# Nanobody substitutions at the helical face of a DUF86 protein

The starting design is a nanobody that sits against a mostly helical surface of its target, a DUF86 domain-containing protein from Pseudonocardiaceae, and holds on chiefly through CDR3.

Target sequence: MKRATPERLRDILEAANTAAQIRPSSRHEFDADLKAQLALTRLVEIIGEAANHVAPTVQQANSDVPWRAIIGMRHRITHGYFEMDLNALWQVLTVDLPEVLPRIEQILAEISAASAGHRADGRCAQEE

Starting nanobody: QVQLVESGGGLVQAGGSLRLSCAASGAADELKLMTWFRQAPGKEREFVAAVSRDSGSTTYLPSVKGRFTISRDNAKNTVYLQMSSLKPEDTAVYYCGGRSKDFSFFGGTKRYWGQGTQVTVSS

Predicted starting complex, target first:
Amino acid sequence: MKRATPERLRDILEAANTAAQIRPSSRHEFDADLKAQLALTRLVEIIGEAANHVAPTVQQANSDVPWRAIIGMRHRITHGYFEMDLNALWQVLTVDLPEVLPRIEQILAEISAASAGHRADGRCAQEE
Amino acid sequence: QVQLVESGGGLVQAGGSLRLSCAASGAADELKLMTWFRQAPGKEREFVAAVSRDSGSTTYLPSVKGRFTISRDNAKNTVYLQMSSLKPEDTAVYYCGGRSKDFSFFGGTKRYWGQGTQVTVSS
Repeated sequence: MKRATPERLRDILEAANTAAQIRPSSRHEFDADLKAQLALTRLVEIIGEAANHVAPTVQQANSDVPWRAIIGMRHRITHGYFEMDLNALWQVLTVDLPEVLPRIEQILAEISAASAGHRADGRCAQEE
Repeated sequence: QVQLVESGGGLVQAGGSLRLSCAASGAADELKLMTWFRQAPGKEREFVAAVSRDSGSTTYLPSVKGRFTISRDNAKNTVYLQMSSLKPEDTAVYYCGGRSKDFSFFGGTKRYWGQGTQVTVSS
């Protein structure tokens, strides 16, 4: 139970890093690359699903992160029944995700430090 | 109202270094995330780096990771981009960006932009 949120935050970070690695370097190349578009859309879905499993208390404590938008972003990108919104996908991959990732890293570090820092007493970690 | 002013651009030889500055004024202490973007002629604006005001956490474009460092001086409301091992492909107008409140997806939070500073890397 307690491990689930740190692992989900790591899943977000890993999927975002993978997306940065496979994303075409220009919008022109991205528009012409259906395989990349589909793979990147799947990575966006993975990020949203991982965010959905971050504990509600952690989400509430860190409300500056747009958790609902991250969780549901696939619906904004997958347009109707047959199309991806390439503008939205490109913006998420090149602007919105890169900007929020430092905050996600901070949240993970804070949760990990709190567990490690209070483990020295042994009893404090069990009470939380 | 926030104003962002970039400085420190110029002409530099390949392999050289530059330090860009972005001074924030007005209600600048409300800026939570500061960023650098760049735009080469005929290309789209591209994310380069971001730094969180409160945590100092950083994120970088993969092609500049290890060569560029973003940092922030909260007392001066200034963010820096230290660029080293510069390549001709780094030639662009560099723009400072900032968000005054929460992170946002799909344009839900106002973003402030500076006017840009030119960086030119000659081979």

Numbering runs sequentially along each chain and follows no antibody scheme. All structures, and all judgments of whether a change helps or harms binding, are computed rather than measured.

In CDR3, Phe105 lies in a hydrophobic patch that includes target Pro66, Ile70, Met73 and Val92, flanked by the binder's Phe103 and Phe106. Binder Arg99 and Arg111 form salt bridges with target Glu99. Outside that loop, framework Phe47 rests on target Pro98, and CDR2 Thr59 on target Pro102. Each variant is compared with the parent sequence, meaning the best design so far.

## Arginine 99 to glycine, aspartate 102 to asparagine, arginine 111 to histidine

One would expect this variant to bind more weakly than the parent sequence. Both CDR3 arginines paired with target Glu99, while Asp102 lay against target Asp64. The variant cannot be placed reliably, but glycine has no side chain and histidine is short and mostly neutral, so lost charge pairing is a reasonable suspect.

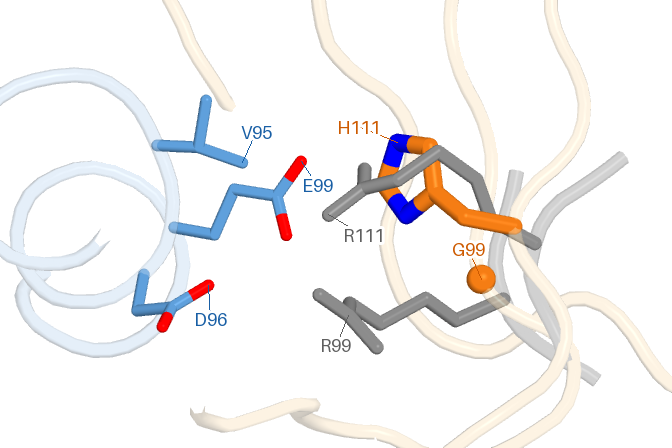
Arginine 111 to histidine and arginine 99 to glycine near target Val95, Asp96 and Glu99, with old side chains gray, new ones orange and target residues blue. Only one of the repeated predictions is pictured each time, with dashes for its possible hydrogen bonds; only those that persist from model to model count as bonds in the text.

## Leucine 33 to valine, serine 52 to tryptophan

For this variant, predicted affinity rises sharply. In CDR2, Ser52 had no steady partner, whereas the tryptophan lies against target Asp64 and Arg103. In CDR1, Val33 settles against target Glu99, which leucine only grazed. The nanobody shifts: its Thr58 backbone gains a hydrogen bond to target Gln106, and its Phe103 leaves target Glu99, Val100 and Arg103.

An indole offers a broad face to an arginine and plausibly fills unused space here, though the valine may share the credit. Both substitutions enter the parent sequence.

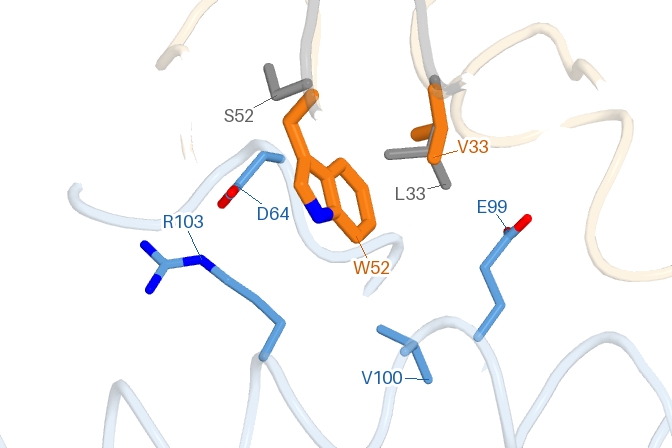
Serine 52 to tryptophan and leucine 33 to valine near target Asp64, Glu99, Val100 and Arg103, with the old binder laid onto the new pose.

## Serine 57 to glycine, phenylalanine 105 to aspartate, arginine 111 to glutamate

This binder should bind far less avidly than the parent sequence, by prediction, and no dependable pose emerges. Ser57 was marginal to the interface, but Phe105 filled the hydrophobic patch and Arg111 bridged target Asp96 and Glu99. Burying one carboxylate among nonpolar groups and setting another beside two acids are both likely to be costly.

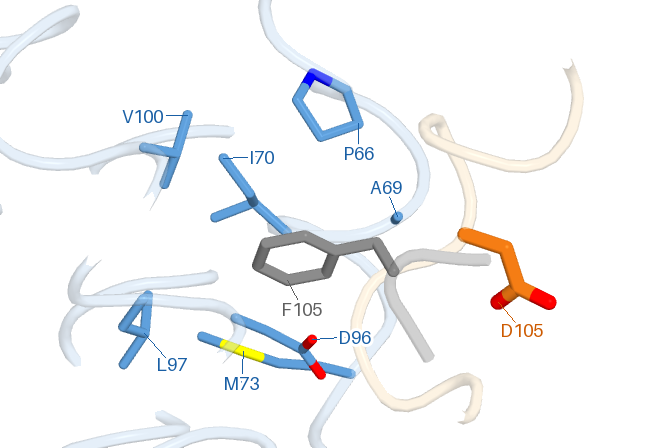
Phenylalanine 105 to aspartate near target Pro66, Ile70, Met73 and Asp96, with the variant laid onto the earlier pose.

## Serine 57 to leucine, threonine 58 to asparagine, threonine 59 to leucine

These CDR2 substitutions give predicted binding much like that of the parent sequence, which is retained. Leu57 still only brushes the target, and Asn58 keeps the hydrogen bond to target Gln106, understandably, since it comes from the backbone. Leu59 adds that glutamine to threonine's contacts with target Pro102 and Arg103, but binder Trp52 loses target Asp64. Gains and losses may simply cancel.

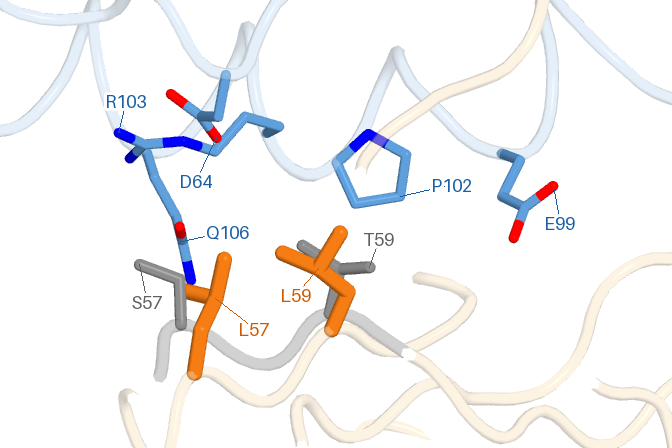
Threonine 59 to leucine and serine 57 to leucine near target Pro102, Arg103 and Gln106.

## Threonine 59 to tyrosine, phenylalanine 106 to tyrosine

One would expect much weaker binding from this pair. Phe106 lay against target Ala69, Met73, Arg76 and Val92, with a backbone hydrogen bond to the arginine; tyrosine merely skims target Gly72, Met73 and Arg76. Tyr59 keeps target Pro102 but loses Arg103. The added hydroxyl at 106 may suit its largely nonpolar setting poorly, although the bulk at 59 could also be responsible.

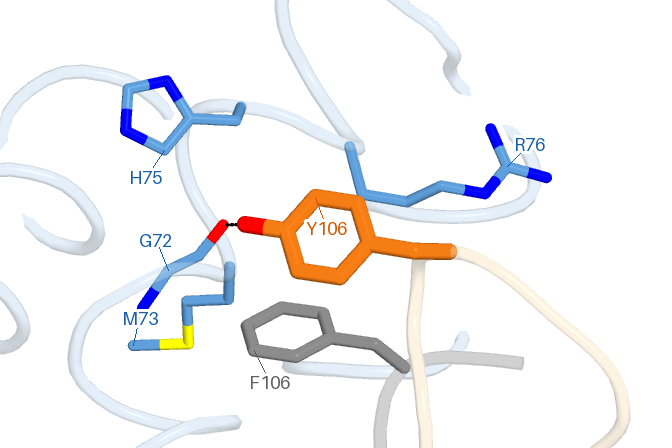
Phenylalanine 106 to tyrosine near target Gly72, Met73, His75 and Arg76, with the old binder laid onto the new pose.

## Phenylalanine 105 to tyrosine, arginine 111 to asparagine

Here computed affinity falls steeply. The pose shifts, and Tyr105 hydrogen-bonds to the backbone of target Ala69 and lies toward Arg76, Ala88 and Val92, abandoning phenylalanine's contacts with target Pro66, Ile70 and Leu97. Asn111 finds no lasting partner where arginine had its salt bridges. The new polar contacts apparently cannot repay the lost burial and charge pairing.

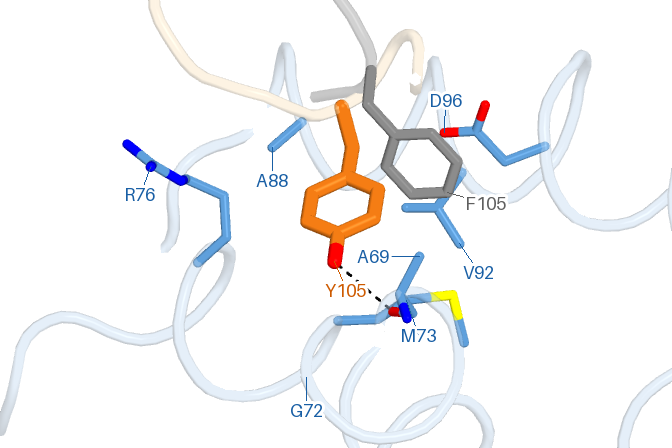
Phenylalanine 105 to tyrosine near target Ala69, Met73, Arg76, Val92 and Asp96, with the old binder laid onto the new pose.

## Valine 33 to arginine, threonine 58 to serine, phenylalanine 105 to leucine

This binder is predicted to bind much less avidly than the parent sequence. With no trustworthy pose, the cause is uncertain. Leucine is hydrophobic but may underfill the patch that Phe105 occupied. Arginine could complement target Glu99, yet may be too long for the space where Val33 met it. Serine should still permit the backbone bond that Thr58 made.

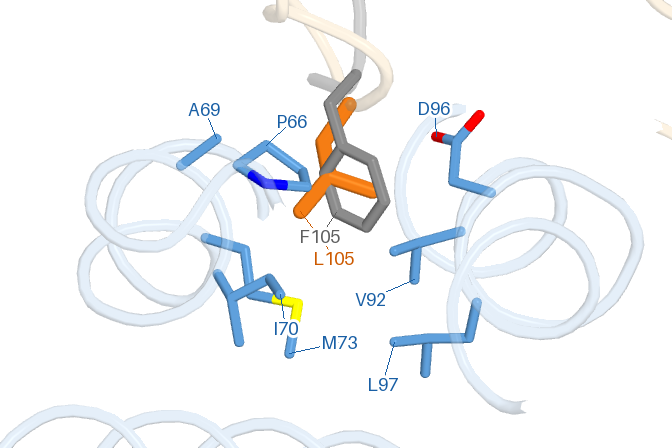
Phenylalanine 105 to leucine near target Pro66, Ala69, Ile70, Met73 and Leu97.

## Glycine 107 to serine, arginine 111 to alanine

This pair is probably far looser in predicted binding. Ser107, like the glycine, only grazes target Arg76. Ala111 gives up arginine's contact with target Val95 and its salt bridges to Asp96 and Glu99, and the nanobody shifts. Although binder Arg99 picks up target Asp96, the missing arginine seems the likelier cause; an effect of serine on loop shape remains possible.

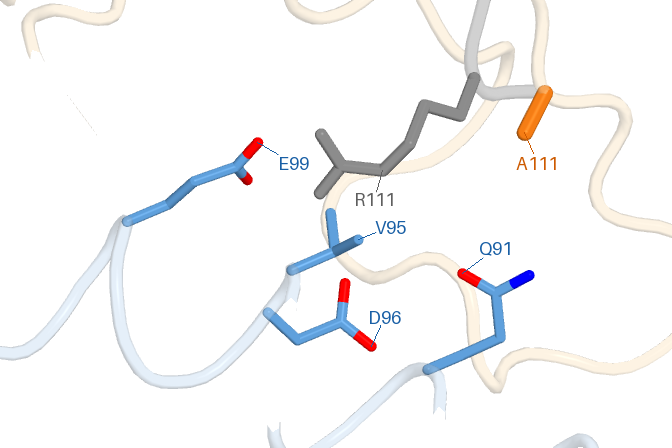
Arginine 111 to alanine near target Gln91, Val95, Asp96 and Glu99.

## Tryptophan 52 to serine, serine 55 to threonine

One would expect this variant to bind far more weakly, and it has no well-defined pose. Ser55 scarcely reached target Asp64, and threonine is a modest change, whereas serine at 52 removes the ring that lay against target Asp64 and Arg103. Since Val33 is still present, this suggests that the tryptophan supplied much of the earlier gain.

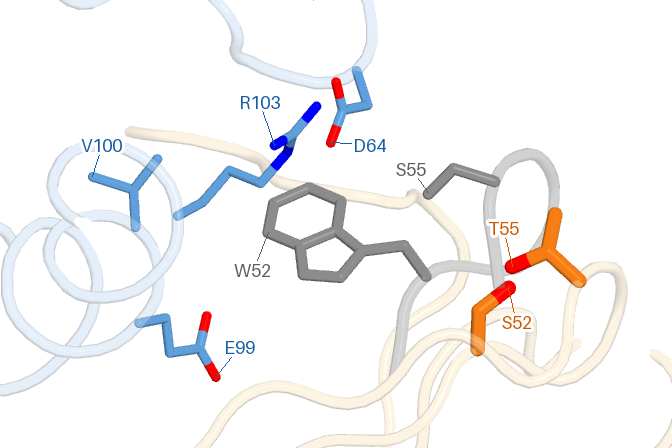
Tryptophan 52 to serine and serine 55 to threonine near target Asp64, Glu99, Val100 and Arg103.

## Phenylalanine 106 to glycine, glycine 108 to phenylalanine, threonine 109 to glutamate

For this variant, modelled affinity rises. Gly106 surrenders the ring's contacts around target Met73 and Val92, but its backbone hydrogen-bonds to target Asp96. Phe108 meets target Gln91 where glycine had no steady contact, and Glu109, like the threonine, stays unengaged. CDR2 also gains: Trp52 reaches target Val100, and Ser55 hydrogen-bonds to target Asp64.

The ring at 106 is therefore dispensable in this setting, perhaps because glycine lets the backbone approach while Phe108 supplies packing. All three substitutions join the parent sequence.

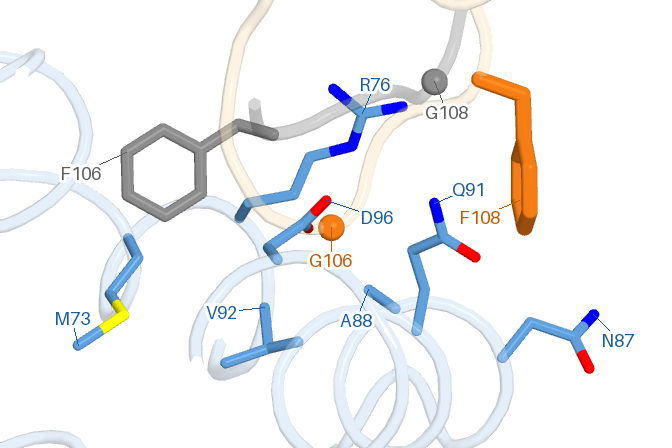
Phenylalanine 106 to glycine and glycine 108 to phenylalanine near target Met73, Arg76, Gln91, Val92 and Asp96.

## Threonine 58 to serine, threonine 59 to aspartate, glycine 107 to aspartate

By prediction, this binder should bind about as avidly as the parent sequence, which stays unchanged. Asp59 keeps threonine's contacts and adds a salt bridge to target Arg103, while the Asp107 backbone gains a hydrogen bond to target Gln91. Against that, Ser58 loses the bond to target Gln106, and binder Asp54 comes close to the like-charged target Asp64. These effects plausibly offset one another.

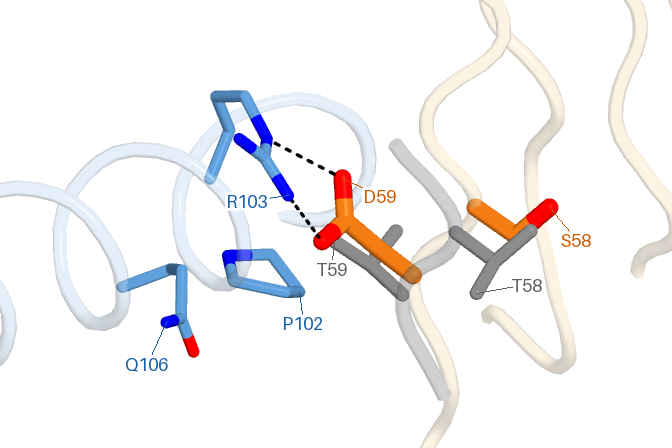
Threonine 59 to aspartate and threonine 58 to serine near target Pro102, Arg103 and Gln106.

## Serine 55 to glycine, serine 57 to proline, glycine 106 to asparagine

This combination comes out much looser in the predictions. Gly55 loses serine's hydrogen bond to target Asp64, and although Pro57 adds contact with target Gln106, the neighboring Thr58 loses its bond to that residue. Asn106 forfeits glycine's backbone bond to target Asp96 and only brushes Arg76. Changing glycines and prolines alters backbone preferences, so either loop may be distorted.

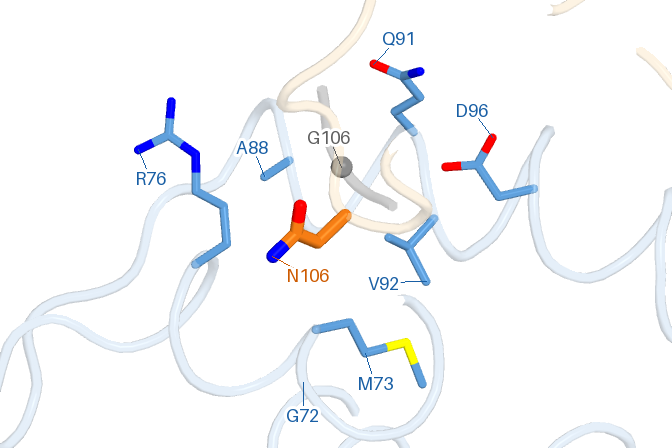
Glycine 106 to asparagine near target Met73, Arg76, Val92 and Asp96.

## Threonine 59 to valine, phenylalanine 105 to threonine, arginine 111 to leucine

One would expect a large loss of binding here. Thr105 holds none of phenylalanine's contacts in the hydrophobic patch. Leu111 still touches target Val95 but cannot form salt bridges, and Val59 keeps target Pro102 while losing Arg103. The nanobody shifts and binder Phe108 moves to target Ala69 and Asp96, apparently a poor replacement for the lost anchors.

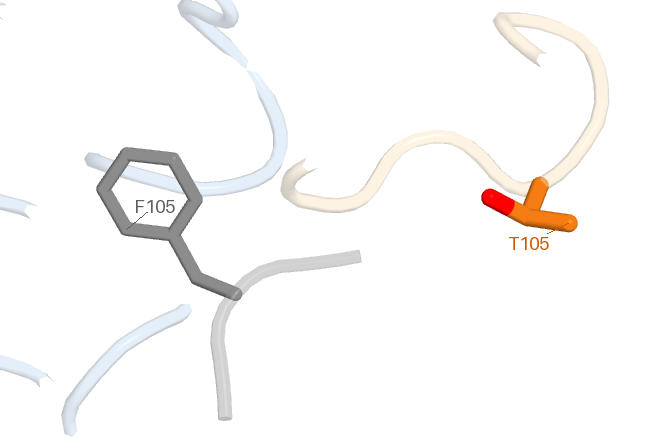
Phenylalanine 105 to threonine, with the old binder laid onto the new pose and no target residue close enough to draw.

## Serine 55 to phenylalanine, threonine 58 to alanine, phenylalanine 103 to asparagine

Predicted affinity drops sharply for this variant. Phe55 trades serine's hydrogen bond for packing against target Asp64 and Arg103, and Ala58 loses the backbone bond to target Gln106. In CDR3, Asn103 only skims target Pro66, where phenylalanine rested. Aromatic rings pack well against proline, so that loss may matter, as may the added bulk in CDR2.

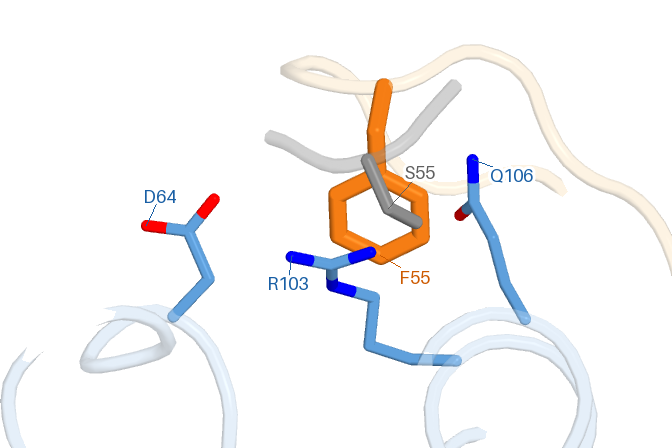
Serine 55 to phenylalanine near target Asp64, Arg103 and Gln106, with the old binder laid onto the new pose.

## Threonine 35 to lysine, tryptophan 52 to leucine, arginine 99 to histidine

This binder is expected to bind far less avidly than the parent sequence, and its placement is unresolved. Binder Thr35 and Arg99 both met target Glu99, while Trp52 spanned target Asp64, Val100 and Arg103. Leucine lacks the indole's breadth and histidine the arginine's dependable charge. Lysine restores a positive charge but may not fit where threonine did.

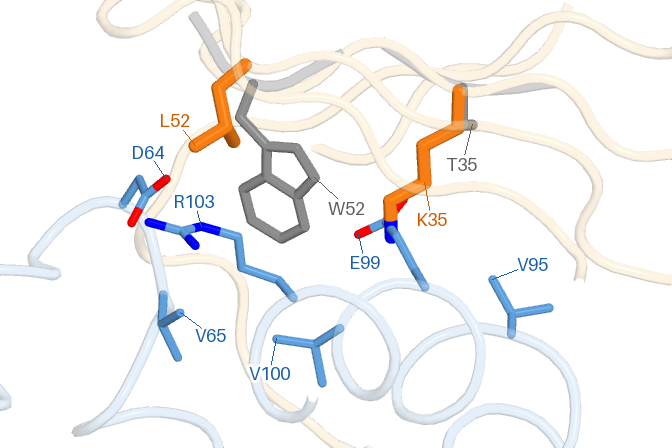
Tryptophan 52 to leucine and threonine 35 to lysine near target Asp64, Glu99, Val100 and Arg103, with the variant laid onto the earlier pose.

## Serine 55 to alanine, serine 57 to alanine, phenylalanine 103 to tryptophan

This set is probably tighter than the parent sequence, as modelled. Ala55 exchanges the hydrogen bond to target Asp64 for contact with Arg103 and a backbone bond to Gln106, which binder Thr58 relinquishes. Ala57 moves from target Arg103 to Pro102 and Gln106, and Trp103 keeps a ring on target Pro66. Binder Thr35 and Trp52 gain hydrogen bonds to target Glu99, and binder Arg99 adds a salt bridge to target Asp96.

Small methyl groups may let CDR2 seat closely, though their contribution cannot be separated from the tryptophan's. All three are kept, giving the best design of the run, predicted to bind far more tightly than the starting nanobody.

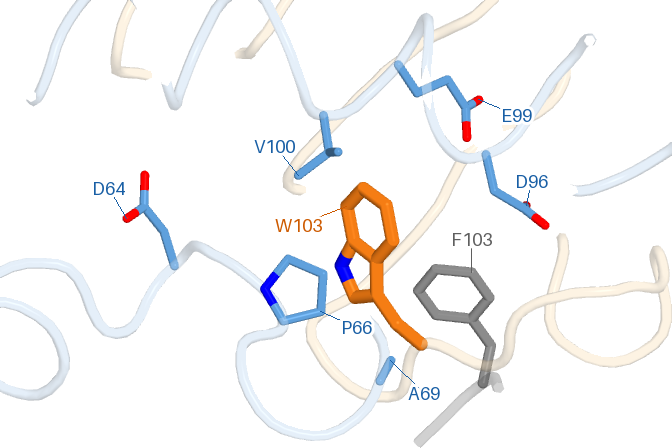
Phenylalanine 103 to tryptophan near target Asp64, Pro66, Ala69 and Val100.

## What this target wants from a binder

Final nanobody: QVQLVESGGGLVQAGGSLRLSCAASGAADELKVMTWFRQAPGKEREFVAAVWRDAGATTYLPSVKGRFTISRDNAKNTVYLQMSSLKPEDTAVYYCGGRSKDWSFGGFEKRYWGQGTQVTVSS

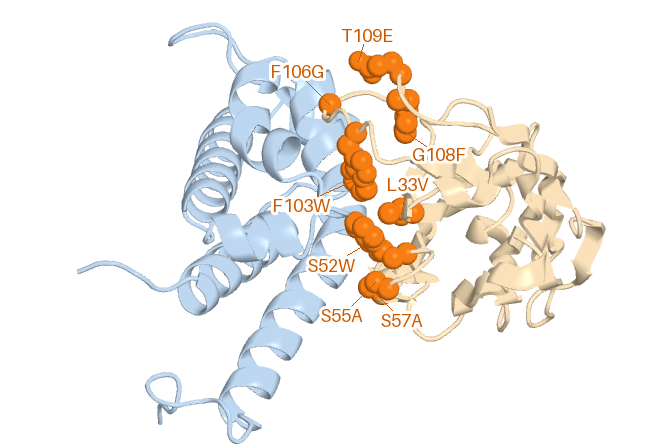
The final complex, with the target pale blue, the binder pale orange and side chains that differ from the start shown as orange spheres.

The predictions favor phenylalanine at binder position 105, in the patch around target Pro66, Ala69, Ile70 and Met73, and tryptophan at 52, across target Asp64, Val100 and Arg103. They also favor arginines at 99 and 111 facing the acidic Asp96 and Glu99 of the target. Every variant that replaced one of these four fared worse, though always with other substitutions alongside.

Around those anchors, the favored binder has an aromatic ring at 103 on target Pro66, glycine at 106 with its backbone bonded to target Arg76 and Asp96, and phenylalanine at 108 against target Gln91 and Val95. Its Glu109 ends up paired with target Arg76. Compact residues serve at 33 and 35 beside target Glu99, as do alanines at 55 and 57 along the helix carrying target Gln106, while framework Phe37 and Phe47 cover target Val95 and Pro98.

Binder positions 58 and 59 accept some variety, but extra contacts there brought no net predicted gain. The changes to avoid are shrinking the rings at 52 and 105, adding polarity at 105, and removing or reversing the positive charge opposite target Glu99.